Client: The target is a YlxR domain-containing protein from Actinomycetota: MATPQRTCIGCRRRQPQSDLVRLVADHGRVRTARRGAPGRGAYLCADVACLEAADGRHAFARAFRGPVTLDASVREAVAQRDEDERR

The starting nanobody is: QLQLVESGGGLVQPGGSLRLSCEASGSISGIAMRAWYRQAPGKQRELVAWILSSGWTRYADSVKGRFTISRDNAKNTVYLQMNSLRPEDTAIYYCAAKDIGGYGPTRHWGKGTPVTVSS

Modelled complex:
Amino acid sequence: MATPQRTCIGCRRRQPQSDLVRLVADHGRVRTARRGAPGRGAYLCADVACLEAADGRHAFARAFRGPVTLDASVREAVAQRDEDERR
Amino acid sequence: QLQLVESGGGLVQPGGSLRLSCEASGSISGIAMRAWYRQAPGKQRELVAWILSSGWTRYADSVKGRFTISRDNAKNTVYLQMNSLRPEDTAIYYCAAKDIGGYGPTRHWGKGTPVTVSS
């Protein structure tokens, strides 16, 4: 099957879903999720700049249709992947 | 165009302190991350610290407890306070920033400021 395209909510570029970090909301808290997990998802590049841009424009609240907070583990997970892929 | 200018580097004895500054000018409104990197001779450039637009900070293990990144939004400046300096902190220190453009996140670099820790 072809890999679906998804839009990064930070930079708004479309990319294959396999290249993005998937996020879900659980009781108003945003967490990372593995690809293919059930539920409404939002997607980010593995880049802290995209995470912060999305946060600053309230993109998470729009994506999850309500007020949400980012779990601290989301920033840590994105930061770790950013560091692993770039210097 | 975004410009980053570092200052505050120099020669210092082991155990001493320095404070580096990085002033941003030009297209600064979209900056999502500010950071300090360093490169010692013969080594790859490595992350020292970053501060995200939300204020969240992250440090390399080798500098935790000794270095502090901070910002002054009124001056568009980030700082790196370096305490308890060691000879292995000797490097050229680079300021960096990321913004989001039409091509996705883009990293910008300053020209660097040298720091030498030696007796």

Consultant: All structures here are modelled, so every effect on binding is a prediction rather than a measurement.

Client: The first round makes the substitutions M33Q and I100L, numbered sequentially along the nanobody. M33 in CDR1 rests on target V48, and I100 in CDR3 on target C11, A49 and C50. Is the pair neutral for binding?

Consultant: No, it's predicted to be very detrimental. No reliable pose emerges, so there are no new contacts to read. Polar glutamine may suit the target's valine poorly, but neither substitution is isolated. The starting design remains the template, meaning the best design so far.

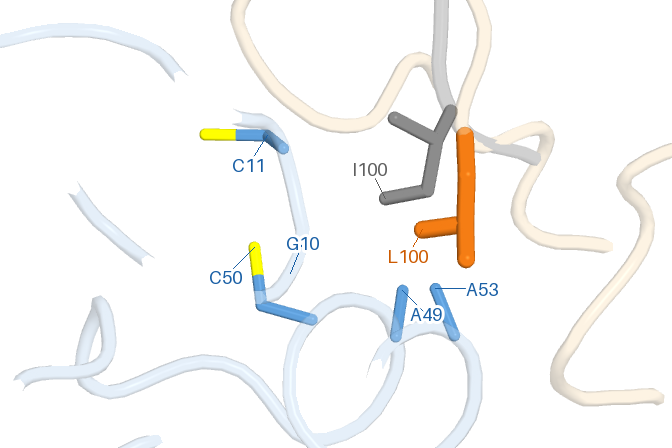
I100L near target G10, C11, A49, C50 and A53, with the old side chain gray, the new one orange and target residues blue. Only one of the repeated predictions is pictured each time, with dashes for its possible hydrogen bonds; some don't hold up in repeat predictions, and the text doesn't count them.

Client: S54 in CDR2 makes backbone and side-chain hydrogen bonds to target E52. Is S54T better, worse or a tie?

Consultant: Far worse, by prediction. Threonine keeps the backbone bond, but its side chain merely presses against target E52. Its extra methyl may keep the hydroxyl from lining up.

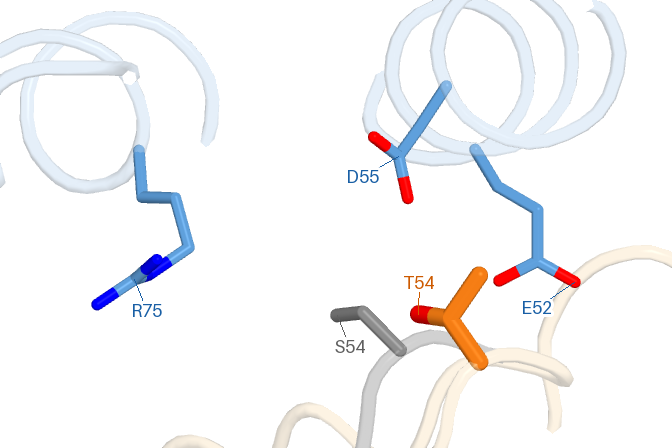
S54T beside target E52, D55 and R75.

Client: Next come S54K, R58H and Y103Q. S54 bonds to target E52, and Y103 grazes target R13. R58 lies on target A79, hydrogen-bonds to Q80 and forms a salt bridge with E83. Which way does binding move?

Consultant: Downward, in the model. K54 only brushes target E52 and D55, H58 keeps target A79 and hydrogen-bonds to E83, and Q103 stays peripheral. Losing the serine's bonds plausibly contributes, though the salt bridge goes too.

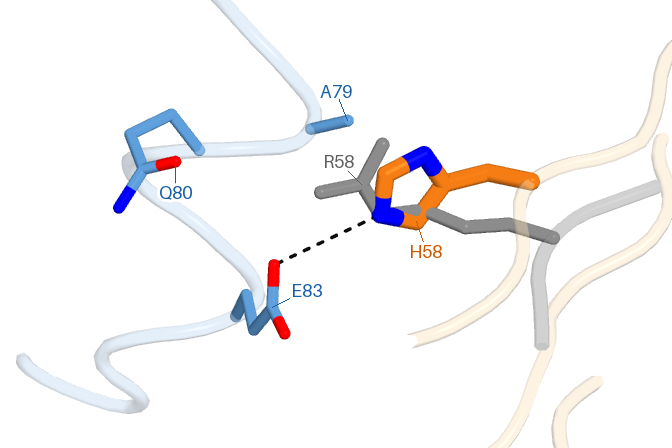
R58H beside target A79, Q80 and E83.

Client: Binder L52 sits against target V48 and E52. Would I regret ordering L52R?

Consultant: Probably; predicted binding gets much worse, with no dependable pose. Arginine could in principle pair with the glutamate, but this spot seems to need a compact hydrophobic side chain.

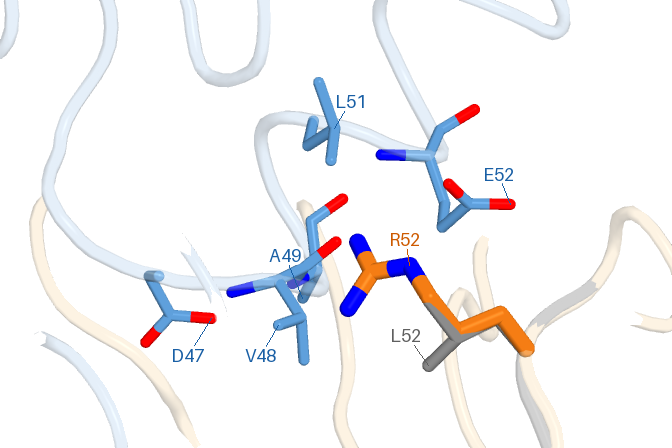
L52R among target D47, V48, A49, L51 and E52.

Client: Y103 in CDR3 hardly reaches target R13. Does Y103G lose or gain affinity relative to the template?

Consultant: It gains predicted affinity and becomes the template. G103 skims target R13 and D47, while binder I100 picks up target A53. Trading a little-used ring for flexible glycine may let the loop settle.

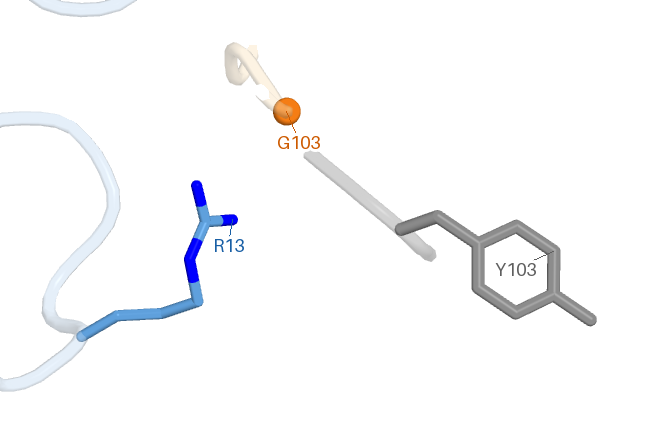
Y103G beside target R13.

Client: Binder T57 has no stable contact, R58 now engages target E76, A79 and Q80, and I100 leans on target A53. Any binding penalty from T57I, R58K and I100L together?

Consultant: None; the prediction is a bonus, and all three enter the template. I57 still lacks a steady partner, K58 keeps only the salt bridge to target E76, and L100 rests on target C11. These contacts don't explain the gain, and no single substitution can claim it.

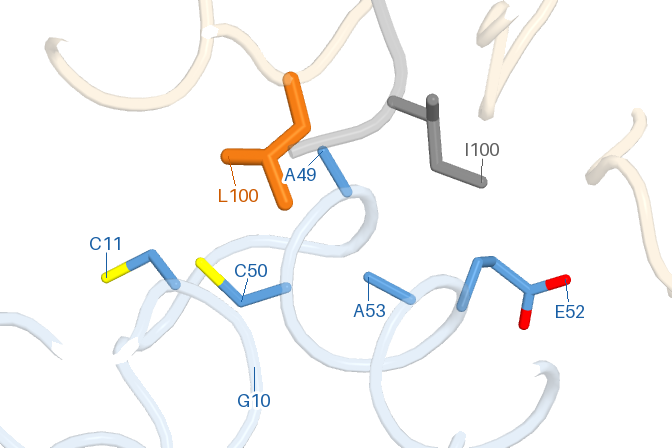
I100L near target C11, A49, C50 and A53.

Client: Binder D99 just brushes target A49. Is D99T a neutral change?

Consultant: Yes, it's predicted to be neutral, so the template stands. Threonine makes the same faint contact, suggesting that the charge here matters little.

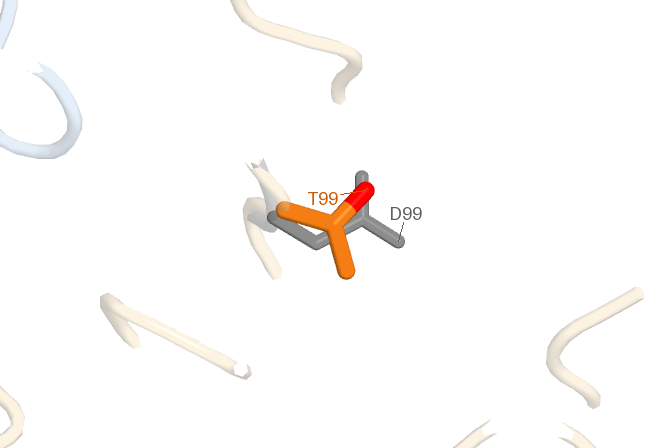
D99T, with no target residue close enough to draw.

Client: Binder G102 grazes target R13. How would you tag G102D: better, worse or tie?

Consultant: A computed tie, and it isn't kept. Aspartate also only grazes target R13; opposite charges nearby don't guarantee a salt bridge.

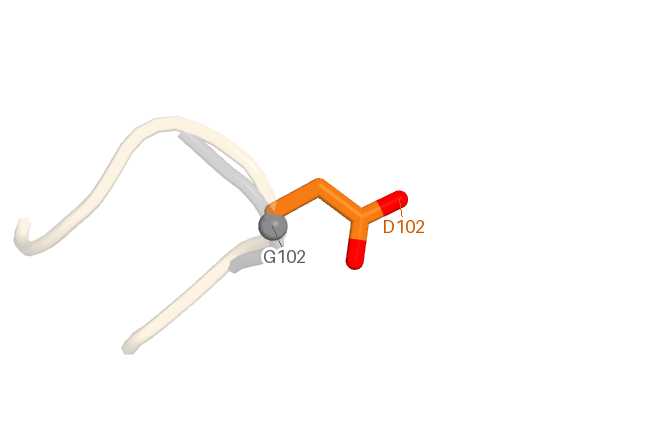
G102D, with no target residue within drawing distance.

Client: Binder L52 touches target V48 and E52, W56 covers target R75, E76 and A79, and G102 skims target R13. Where do L52R, W56L and G102K push binding?

Consultant: Sharply downward, by prediction, leaving no trustworthy pose. L52R does the same alone on the starting design and may suffice, so this round says little about the other two.

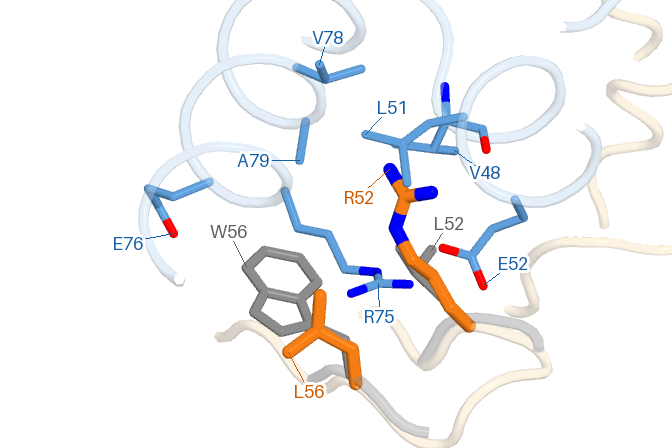
L52R and W56L near target V48, E52, R75, E76 and A79.

Client: Binder G103 lightly touches target R13. Is G103K an order I'd regret?

Consultant: Not really; expected binding is about unchanged, and the template keeps glycine. Lysine scarcely meets target R13, perhaps staying far enough away to avoid repulsion.

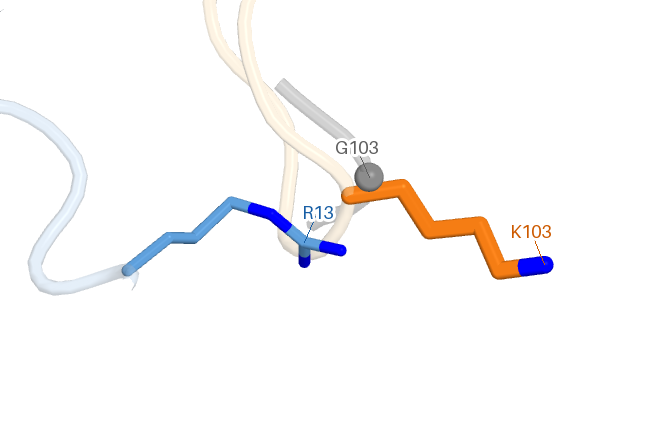
G103K beside target R13.

Client: Binder M33 rests on target V48, and D99 brushes target A49. Does combining M33A with D99T lose or gain affinity?

Consultant: It gains modelled affinity, and both are carried forward. A33 only grazes target V48, T99 remains marginal, and binder W50 loses target A79 and D82, so the contacts offer no clear reason. Since D99T alone is neutral, M33A probably drives the gain, by itself or with the threonine.

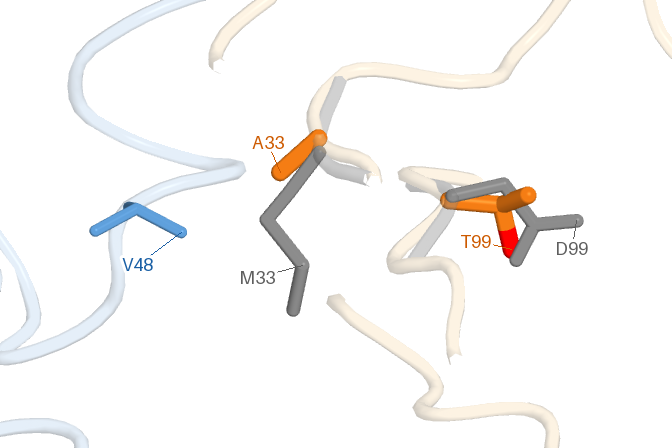
M33A and D99T with target V48.

Client: Binder W56 spans target R75, E76 and A79. Any penalty from W56L alone?

Consultant: Yes, a large predicted penalty. Leucine reaches only target R75, and binder K58 loses its salt bridge to target E76. The broad tryptophan ring apparently covers this helix in a way leucine cannot.

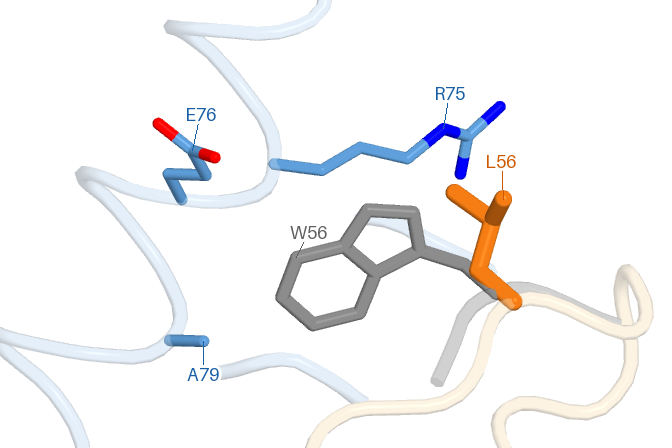
W56L against target R75, E76 and A79.

Client: Binder W50 contacts target V48, while S53 makes backbone and side-chain hydrogen bonds to target E52. Is W50L with S53Y neutral?

Consultant: Yes, neutral in the model, and neither is kept. L50 skims target V48 and A79, and Y53 retains only the backbone bond. New packing by binder L52 and K98 may offset the losses.

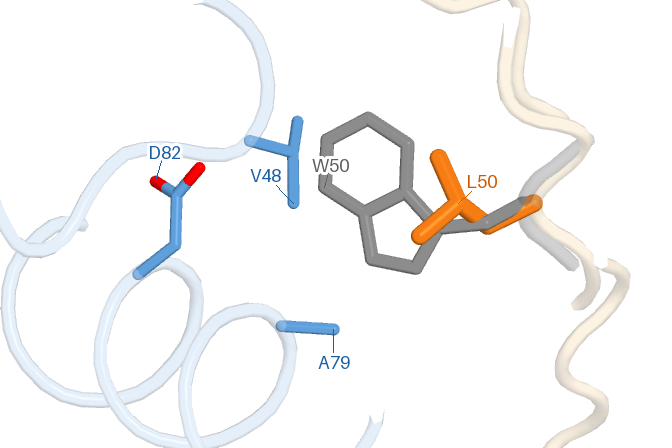
W50L near target V48, A79 and D82.

Client: Now W56L, G103Y and T106G. W56 covers target R75, E76 and A79, G103 has a backbone hydrogen bond to target R13, and T106 has no lasting contact. Better, worse or tie?

Consultant: Much worse, as computed, and the pose changes. Y103 keeps the backbone bond and adds target Q5 and R14, and G106 grazes target R13, but L56 holds nothing steadily. W56L is the likely cause, given its effect alone.

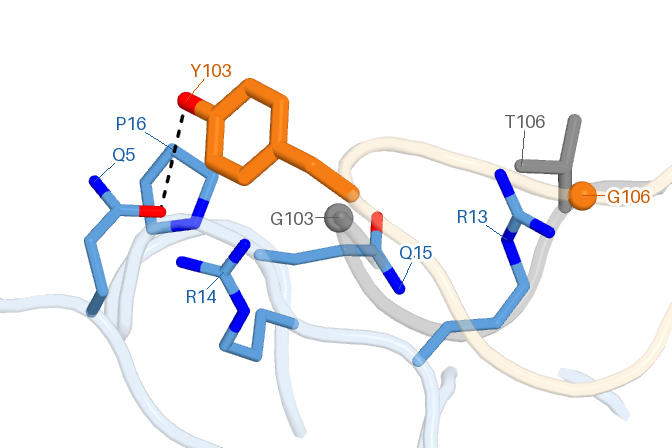
G103Y and T106G near target Q5, R13 and R14.

Client: Binder G104 is in faint contact with target R13. In which direction does G104T push binding?

Consultant: Nowhere; predicted binding stays put, as does the template. T104 is just as peripheral. Binder L100 gains target A49 while binder P105 loses target C50, possibly an even trade.

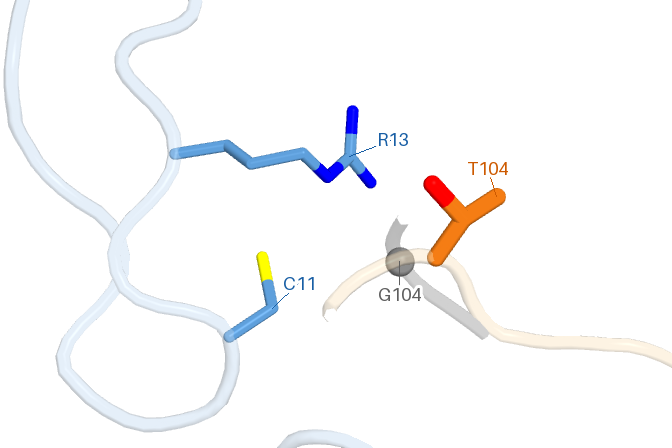
G104T near target C11 and R13.

Client: Binder W50 leans on target V48. Would I regret W50R?

Consultant: Probably; modelled binding gets worse. Arginine forms a salt bridge with target E83 but leaves V48, and binder K58 loses its bridge to target E76. The new charge pair seems not to repay those losses.

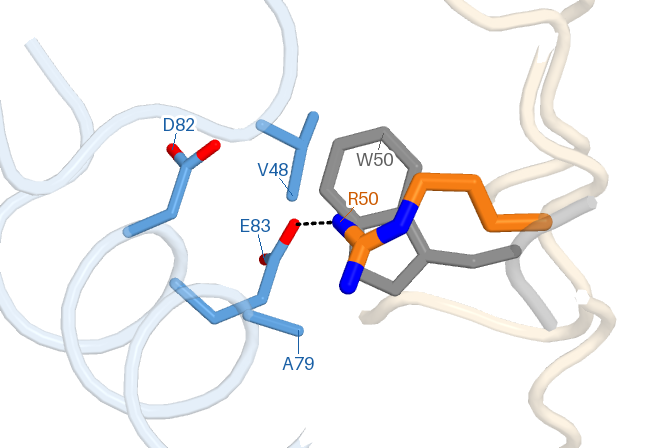
W50R among target V48, A79, D82 and E83.

Client: Binder S54 now hydrogen-bonds to target R75 as well as E52. Does S54M lose or gain affinity?

Consultant: It loses a great deal of predicted affinity. Methionine lies against target E52 and keeps only the backbone bond, while binder L52 and S53 lose their packing and hydrogen bonds there, respectively. A long side chain without a hydroxyl appears to disturb the whole network.

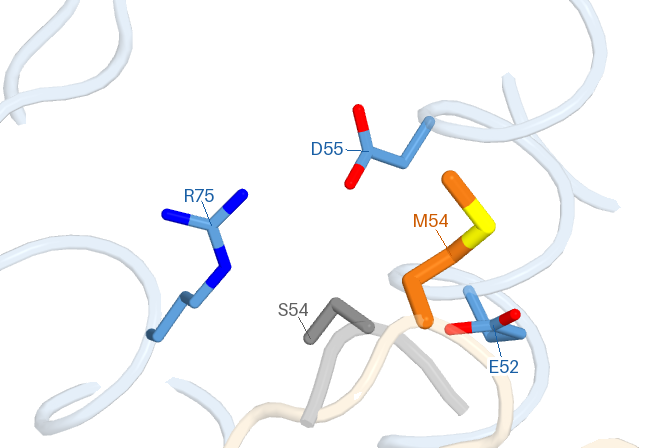
S54M beside target E52, D55 and R75.

Client: Binder S54 bonds to target E52 and R75, and G102 grazes target R13. Binder R107 bridges to target D82 while touching the like-charged target R86. Any penalty from S54N, G102Y and R107D?

Consultant: Yes, a heavy one is predicted. N54 only brushes target D55 and R75, Y102 stays marginal, and D107 pairs with target R86 instead of D82. Losing the serine fits earlier rounds, although the charge reversal could also contribute.

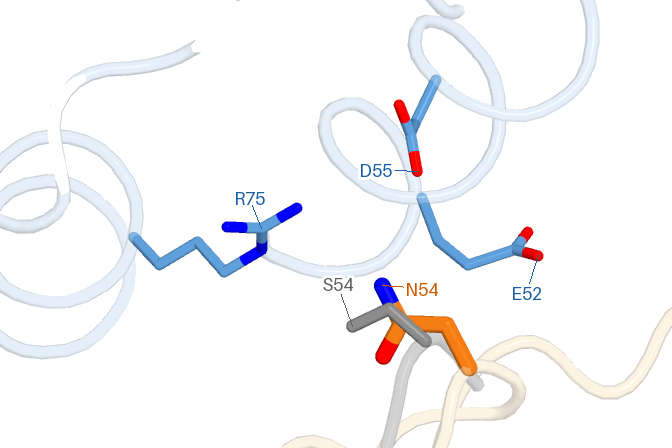
S54N beside target E52, D55 and R75.

Client: Binder L100 rests on target C11, and R107 engages target D82 and R86. Is L100F with R107K neutral for binding?

Consultant: No, it's predicted to be detrimental. F100 spreads over target G10, C11, A49, C50 and A53, but K107 loses the bridge to target D82 and stays near the positive R86. That loss may outweigh the added packing, or the ring may crowd the site; this round can't separate them.

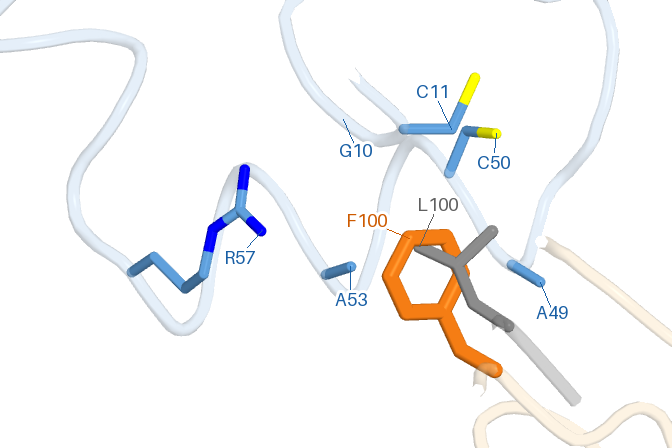
L100F among target G10, C11, A49, C50 and A53.

Client: Which design comes out best overall?

Consultant: The template carrying M33A, T57I, R58K, D99T, I100L and Y103G. It has a confidently modelled interface and is predicted to bind far better than the start: QLQLVESGGGLVQPGGSLRLSCEASGSISGIAARAWYRQAPGKQRELVAWILSSGWIKYADSVKGRFTISRDNAKNTVYLQMNSLRPEDTAIYYCAAKTLGGGGPTRHWGKGTPVTVSS

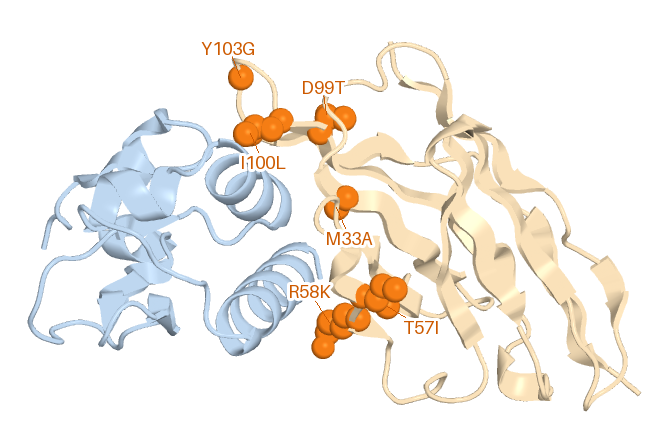
The final complex, with the target pale blue, the binder pale orange and side chains that differ from the start as orange spheres.

Client: What does this target want from a binder?

Consultant: The predictions favor a CDR2 fitted closely to the target's helices. That means leucine at binder position 52 against target V48 and E52, a small serine at 54 bonding to target E52 and R75, and a broad tryptophan at 56 across target R75, E76 and A79. Around these, the best model pairs positive side chains with acids: binder K58 with target E76, binder K98 with target D47 and D82, and binder R107 with target D82, though none is tested alone.

They also favor glycine over tyrosine at binder position 103, where lysine does about as well, and probably a small alanine at 33. Binder positions 99, 102 and 104 tolerate the single substitutions tried. They argue against enlarging binder S54, shrinking W56 to leucine, or putting arginine at 50 or 52, where the template presents hydrophobic side chains to target V48.